Antibody variants against the FAD assembly factor SdhE

The target is the FAD assembly factor SdhE: MDEARIKRLRWRTRRGTRELDALFGGWLDERFAGADEAQRQAFEELLDVQDPDLWDWVMGHAKATRPDWQAIIDDIRSRHRL

The starting antibody Fv, numbered sequentially along each chain, is: VH: EVQLVESGAEVKKPGSSVKVSCKASGGTSSVYLSSWVRQAPGQGLEWMGRIFPRLGIPHYAQKFQGRVTITADESTSTAYMELSSLRSEDTAVYYCARALMTPYPNYLEYWGQGTTVTVSS VL: QSALTQPASVSGSLGQSVTISCTGTSSDVGRYNYFSWYQQHPGKAPNLMIYDTNRASGVSNRFSGSKSGNTASLTISGLQAEDEADYYCSSSTGNLDSVFGGGTKLTVL

The two are predicted to dock like this:
């Protein structure tokens, strides 16, 4: 596992919206190492989405605009009983 | 349909802490956010922060970071706000509120009756 | 100073309409245009009237909300004596902090 890549992603999960920091940082901790490269890239791109849209998706008020992003969102929601 | 009942009024000395409770009853949603808003005498509303009880994650307004602690007990439907290092300008009515479940966490649909905290020497 | 600007006071006669404005004054506040409006009578907790442009549950259709750019407006038609209260707008920062305007005192003449 590329430790530099994980360290950069860790910094990017510190967004300032504390709930989102916890949810996305948690996925980095628990899923990233076991994910294939397509899922890893999808997660990296998902971190470019702005907090209000991420909030809508994790709270179930809207669907992500990409199926690969939605798969990550569904995993987060399931693990946190959202 | 949600009712929020706050703990009673408090008189505190400068430098001390206060902890206000907020117990919810009613409602059907299992996922909710509890927020805290204060109002000094003759002044406007000031948002202090929120907690997501399911996650146990608080989110604080920058002004209160380091002095406020917001906690919750999902099993008792009770949220708590503790403000430390009290000063006279912390004299205010402290409201708990519960957000409407919408895209934004800060549409505050239900409000407690308010808890008056007076800080005087 | 609040990052949301409201007039300090407005007035209107019974049966008339008034509009209260609320404008974001920084690039951060109101960025996603999610505004809300609260009514507060003296000695009472605030009451949610409008979220975005929708009326909250149980709110009279005399109250309506609108928005354009970084400005939200609350319009109260058919003014009644009980509409005399303080009105607050609220919006969010980019990291979802809540911000309240300074409040507007409505006097019904």
């Amino acid at each position: 596992m590329d430790e530099a890549r994980i360290k950069r992603l860790r910094w990017r999960t510190r967004r300032g919206t504390r709930e989102l920091d916890a949810l996305f940082g948690g996925w980095l901790d628990e899923r990233f190492a076991g994910a294939d490269e397509a899922q890893r890239q999808a997660f990296e791109e998902l971190l470019d989405v702005q907090d209000p849209d991420l909030w809508d998706w994790v709270m179930g008020h809207a669907k992500a605009t990409r199926p690969d992003w939605q798969a990550i969102i569904d995993d987060i929601r399931s693990r946190h009983r959202l | 349909e949600v009712q929020l009942v706050e703990s009673g009024a408090e008189v505190k000395k400068p430098g001390s802490s206060v902890k206000v409770s907020c117990k919810a009853s009613g409602g059907t949603s299992s996922v909710y956010l509890s927020s805290w808003v204060r109002q000094a005498p003759g002044q406007g509303l000031e948002w202090m922060g929120r907690i997501f009880p399911r996650l146990g994650i608080p989110h604080y307004a920058q002004k209160f970071q380091g002095r406020v602690t917001i906690t919750a007990d999902e099993s008792t439907s009770t949220a708590y706000m503790e403000l430390s290092s009290l000063r006279s300008e912390d004299t205010a009515v402290y409201y708990c509120a519960r957000a409407l479940m919408t895209p934004y966490p800060n549409y505050l649909e239900y409000w407690g009756q308010g808890t008056t905290v007076t800080v005087s020497s | 100073q609040s990052a949301l600007t409201q007039p300090a006071s407005v007035s209107g006669s019974l049966g008339q309409s008034v509009t209260i404005s609320c404008t974001g004054t920084s690039s951060d506040v109101g960025r996603y245009n999610y505004f809300s409006w609260y009514q507060q009578h003296p000695g009472k907790a605030p009451n949610l009237m409008i979220y975005d442009t929708n009326r909250a549950s149980g709110v009279s259709n005399r109250f309506s909300g609108s928005k354009s750019g970084n400005t939200a407006s609350l319009t109260i038609s058919g003014l009644q004596a009980e509409d005399e209260a303080d009105y607050y707008c609220s919006s969010s920062t980019g990291n979802l902090d809540s911000v309240f305007g300074g409040g507007t005192k409505l006097t019904v003449l």

All structures and binding effects here are computed predictions, and none should be taken as an experimental result.

Consider heavy-chain Y104R, which is predicted to improve binding greatly. The tyrosine, in CDR-H3, only grazes target Trp55, whereas the arginine forms a salt bridge with target Asp56. Giving that acid a long, positively charged partner probably explains the gain. This design becomes our baseline, the one we build on and compare against.

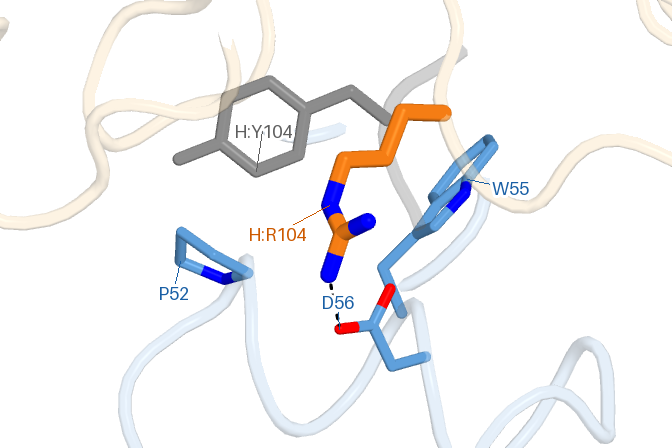
Heavy-chain Y104R is shown near target Pro52, Trp55 and Asp56, with the old side chain gray, the new one orange and the target's residues blue. Throughout, dashed lines are the polar contacts of just the one model drawn; the discussion ignores those that don't recur across predictions.

Now we try light-chain L96F; binding drops, according to the model. This CDR-L3 leucine rests against target Thr17, Pro52 and Trp55. Phenylalanine keeps Trp55 but trades the other two for target Glu19, and heavy-chain His59 loses its hydrogen bond to the backbone of target Arg18. The larger ring seems to shift the fit, and we keep leucine.

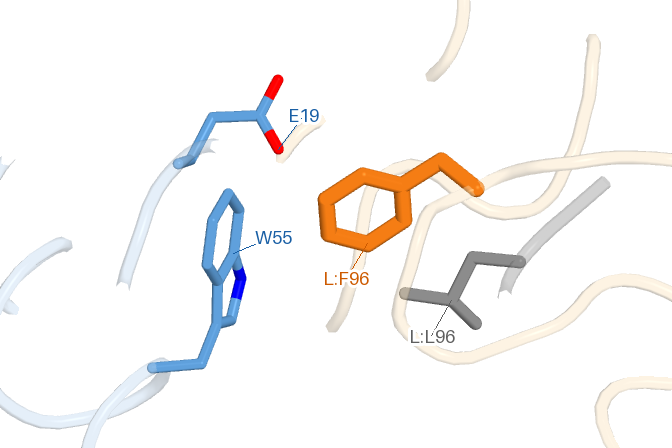
Light-chain L96F is shown near target Glu19 and Trp55, with the old binder laid onto the new pose.

The light-chain L96Q change hurts predicted binding. Glutamine still meets target Thr17 and Trp55 but lets go of Pro52. A polar amide is presumably a poorer match than leucine for the proline's nonpolar ring. The baseline stands.

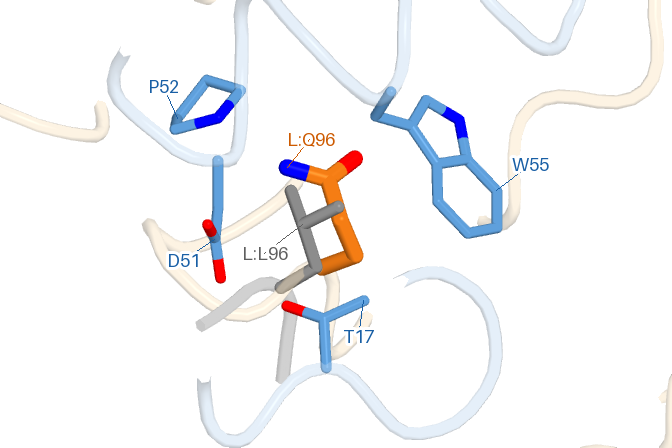
Light-chain L96Q is shown with target Thr17, Asp51, Pro52 and Trp55.

With heavy-chain H59R/M101L and light-chain L96F, the binder is expected to bind much less tightly. In CDR-H2, His59 lies against target Thr17 and Arg18 and bonds to the latter's backbone; arginine gives this up and puts its positive charge near that of Arg18. The new CDR-H3 leucine reaches target Met59, while the phenylalanine retains only target Trp55. This design alone cannot divide the blame, and we keep none of it.

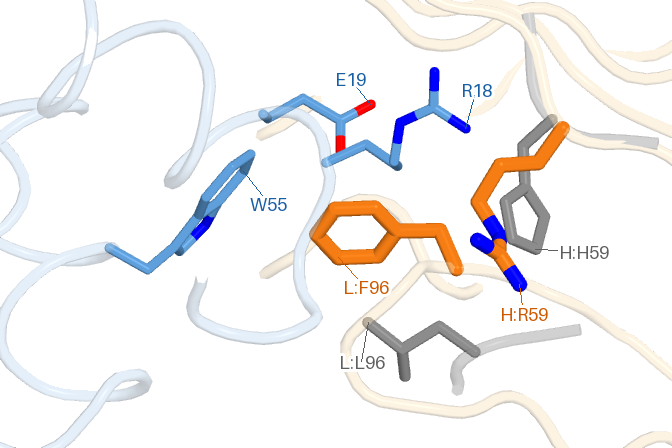
Light-chain L96F and heavy-chain H59R appear with target Arg18, Glu19 and Trp55, the old binder overlaid on the new pose.

Should heavy-chain H59R be adopted alone, the model says the target will be held far more weakly. Arginine finds no lasting partner. Heavy-chain Leu33 and Pro105 also come off target Trp55, and light-chain Asn95 loses its backbone hydrogen bond to target Thr17. One mutation thus appears to unsettle several loops, and histidine stays.

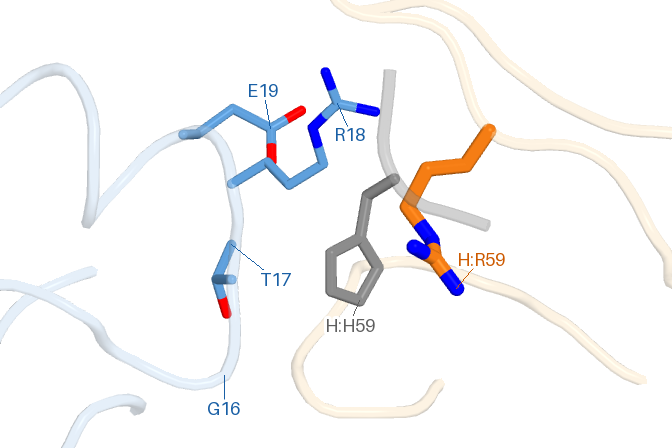
Heavy-chain H59R is shown beside target Gly16 through Glu19.

The binder bearing heavy-chain H59W is predicted to stick less well than the baseline. Tryptophan still leans on target Arg18, but lacks the backbone hydrogen bond and the contact with target Thr17. A bigger ring apparently does only part of histidine's job, so the baseline is unchanged.

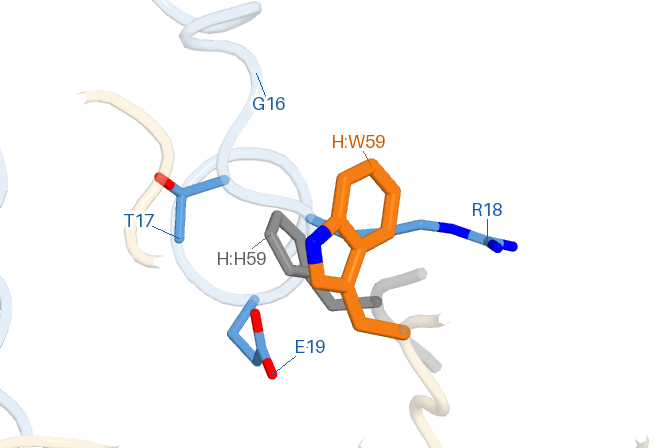
Heavy-chain H59W is shown beside target Gly16 through Glu19.

Consider heavy-chain R50N, which worsens modelled binding sharply. Arg50, in CDR-H2, makes a salt bridge with target Glu19, something a short, neutral asparagine cannot do. The model cannot place this variant reliably, so we have no new contacts to read, but the charge pair is plausibly an anchor. We keep arginine.

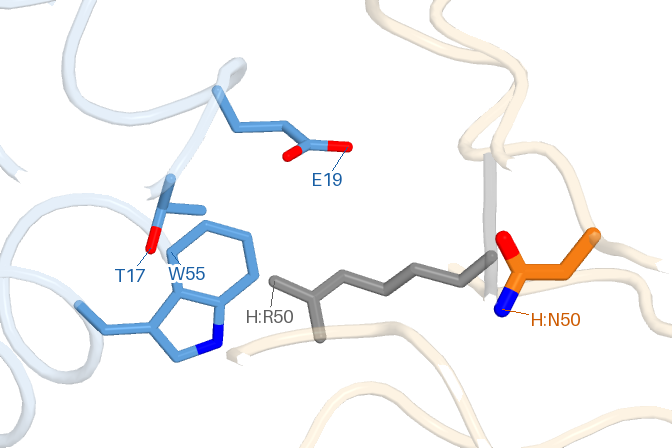
Heavy-chain R50N is drawn with target Thr17, Glu19 and Trp55.

Next we try heavy-chain T102P; binding rises, according to the model. The threonine, in CDR-H3, hydrogen-bonds through its backbone to target His61. Proline preserves that bond and also nestles against the histidine. Its ring restricts the backbone, which may steady the loop in a suitable shape. This is our new baseline.

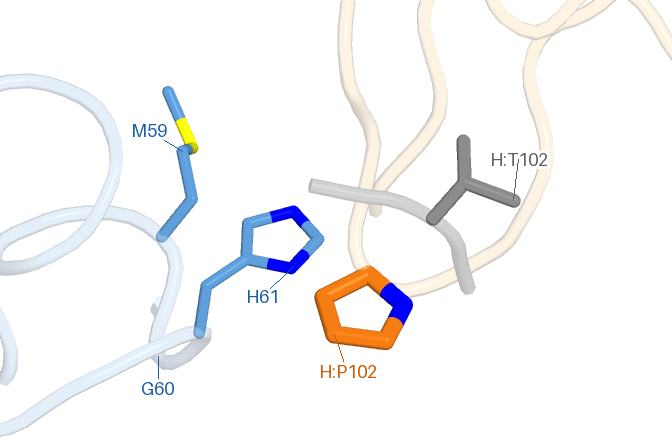
Heavy-chain T102P is drawn with target Met59, Gly60 and His61.

The light-chain L96K change hurts predicted binding badly. Lysine gains a salt bridge with target Asp21 and a hydrogen bond to the backbone of target Arg15, but leaves target Pro52 and Trp55. Heavy-chain His59 also loses its bond to target Arg18. New polar contacts, it seems, do not repay what is lost here. Leucine remains.

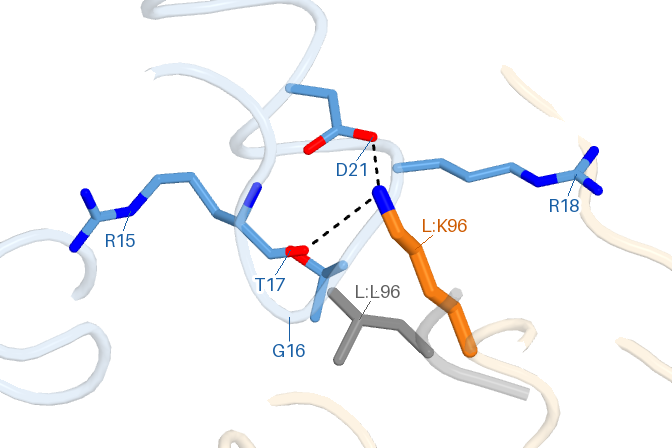
Light-chain L96K appears with target Arg15 through Arg18 and Asp21, the old binder overlaid on the new pose.

With heavy-chain P102K/P103Y/N106S, the binder is expected to bind far less tightly. Between them, the two CDR-H3 prolines make backbone hydrogen bonds to target Trp55 and His61 and press against target Met59 and His61. Their replacements merely brush His61, and heavy-chain position 106 has no stable contact before or after. The loop may have lost its shape, though no single mutation is isolated. We stay with the baseline.

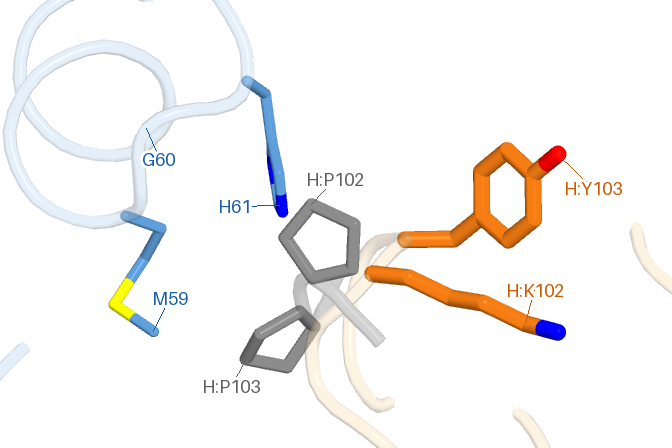
Heavy-chain P102K/P103Y is shown near target Met59, Gly60 and His61.

Should heavy-chain H59R/P102D/P103K be adopted, the target is predicted to be held much more weakly. The arginine touches target Arg18 without bonding to its backbone, while the aspartate and lysine only skim target His61 and Trp55, respectively. H59R was already costly alone, so we learn little about the other two. Nothing is carried forward.

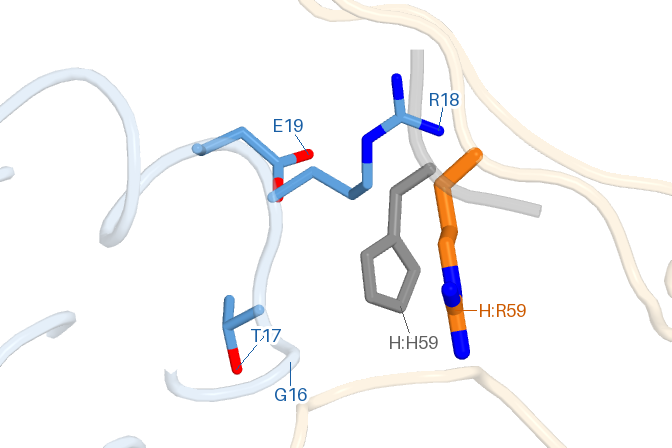
Heavy-chain H59R is drawn in this design with target Gly16 through Glu19.

The binder bearing heavy-chain M101I/P103K and light-chain G94K is predicted to stick better than the baseline. Heavy-chain Ile101 settles on target Met59, where the methionine it replaces had no steady partner. Heavy-chain Lys103 gives up the proline's contacts, and light-chain Lys94, like the glycine before it, hardly reaches the target. Nearby, heavy-chain Pro102 now meets target Gly60, and heavy-chain Arg104 hydrogen-bonds to target His61. CDR-H3 may be seated better, but the credit belongs to the group. All three mutations enter the baseline.

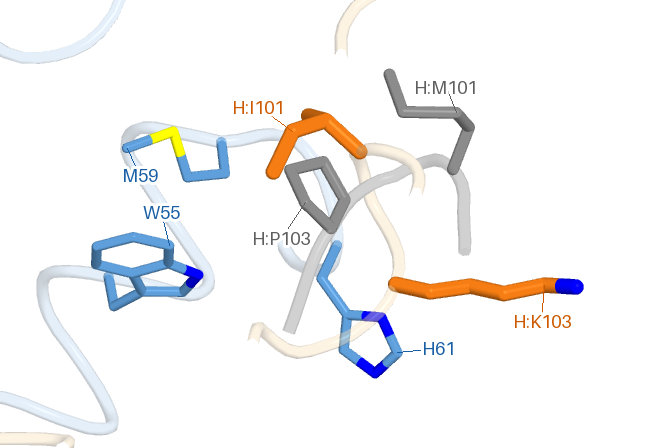
Heavy-chain M101I/P103K is shown near target Trp55, Met59 and His61.

Consider heavy-chain R54Y/I57L/R104K, which is predicted to worsen binding greatly. In CDR-H2, the tyrosine loses Arg54's hydrogen bond to the backbone of target Arg81, and the leucine loses Ile57's snug fit against target Arg18, Glu19 and Ala22. The lysine keeps the salt bridge with target Asp56 but not the hydrogen bond to target His61. Any of these losses could matter, and the baseline holds.

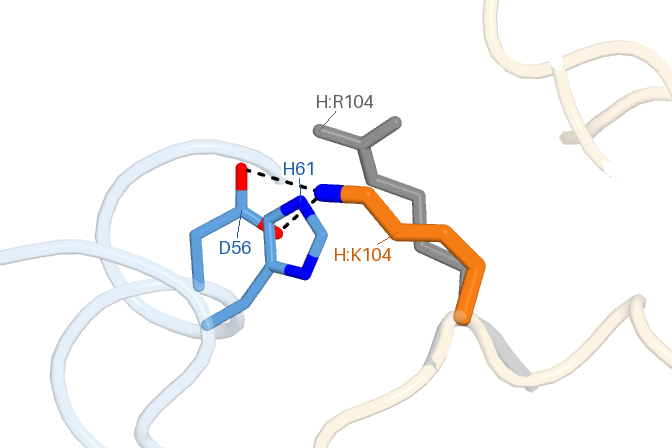
Heavy-chain R104K is drawn with target Asp56 and His61.

We try heavy-chain F52Y; modelled binding drops. This CDR-H2 phenylalanine sits against target Glu19, Met59 and Leu82, and tyrosine keeps only the latter two. The added hydroxyl may be hard to accommodate in a largely nonpolar spot. We retain phenylalanine.

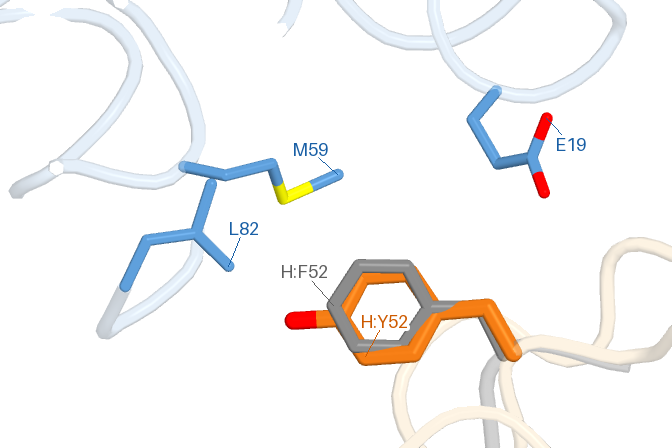
Heavy-chain F52Y is shown among target Glu19, Met59 and Leu82.

The heavy-chain R50I/R54G/L55I change hurts predicted binding severely. The original CDR-H2 residues supply the salt bridge to target Glu19, the bond to the backbone of target Arg81, and contact with target Leu23 and His80. No trustworthy arrangement of the complex emerges, so new contacts cannot explain the result. Judging from R50N, losing the salt bridge might be enough. We set this design aside.

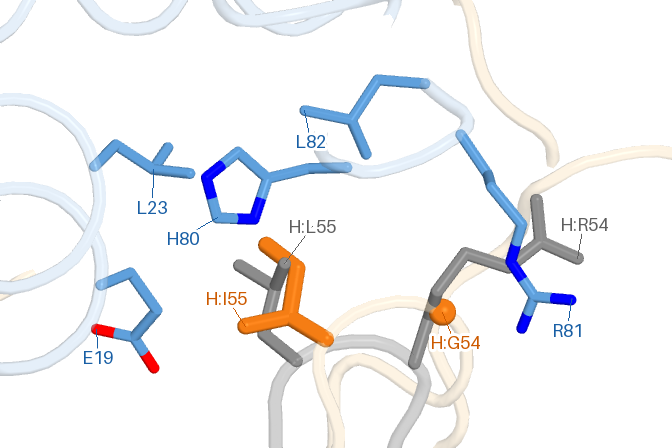
Heavy-chain R54G/L55I is drawn with target Glu19, Leu23, His80, Arg81 and Leu82.

With heavy-chain H59Y, the binder is expected to bind much less tightly. Tyrosine only brushes target Gly16, giving up histidine's hold on target Thr17 and Arg18, and heavy-chain Ile57 slips off target Ala22. Like arginine and tryptophan, it misses the backbone hydrogen bond, which suggests that histidine's compact, polar ring has the geometry this site needs. Histidine stays.

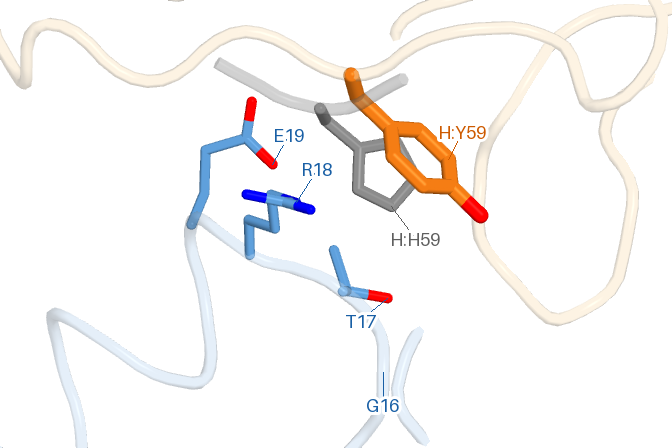
Heavy-chain H59Y is shown beside target Gly16 through Glu19.

The best design overall carries heavy-chain M101I/T102P/P103K/Y104R and light-chain G94K, and is predicted to bind far better than the start. Its sequence is: VH: EVQLVESGAEVKKPGSSVKVSCKASGGTSSVYLSSWVRQAPGQGLEWMGRIFPRLGIPHYAQKFQGRVTITADESTSTAYMELSSLRSEDTAVYYCARALIPKRPNYLEYWGQGTTVTVSS VL: QSALTQPASVSGSLGQSVTISCTGTSSDVGRYNYFSWYQQHPGKAPNLMIYDTNRASGVSNRFSGSKSGNTASLTISGLQAEDEADYYCSSSTKNLDSVFGGGTKLTVL

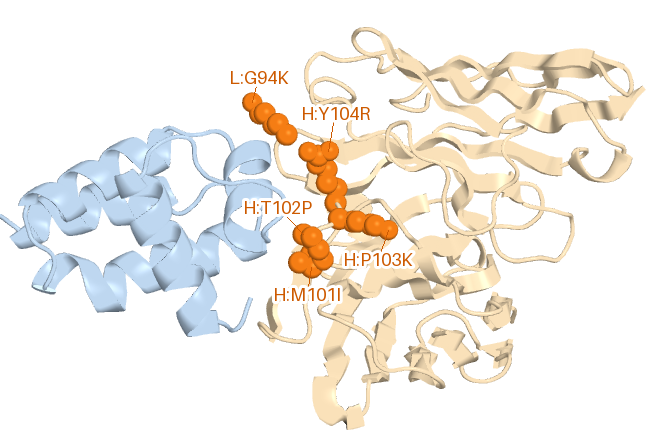
The whole final complex is shown with the target pale blue, the binder pale orange and the side chains that differ from the start as orange spheres.

So what does SdhE want from a binder? The predictions favor positive partners for two of its acids: heavy-chain Arg50 for target Glu19, and heavy-chain Arg104 for target Asp56. They favor histidine at heavy-chain 59 for the backbone of target Arg18. They also favor nonpolar side chains of matching size, with light-chain Leu96 on target Pro52 and Trp55, and heavy-chain Phe52 on target Met59 and Leu82. Proline at heavy-chain 102 suits target His61. Heavy-chain Arg54, Ile57 and Ile101 also line the interface, though they were varied only alongside other mutations.

The same predictions argue against removing heavy-chain Arg50, putting a larger residue in place of heavy-chain His59, or adding a hydroxyl to heavy-chain Phe52. At light-chain 96, they disfavor the aromatic, polar and charged replacements tried, even one that brings a new salt bridge.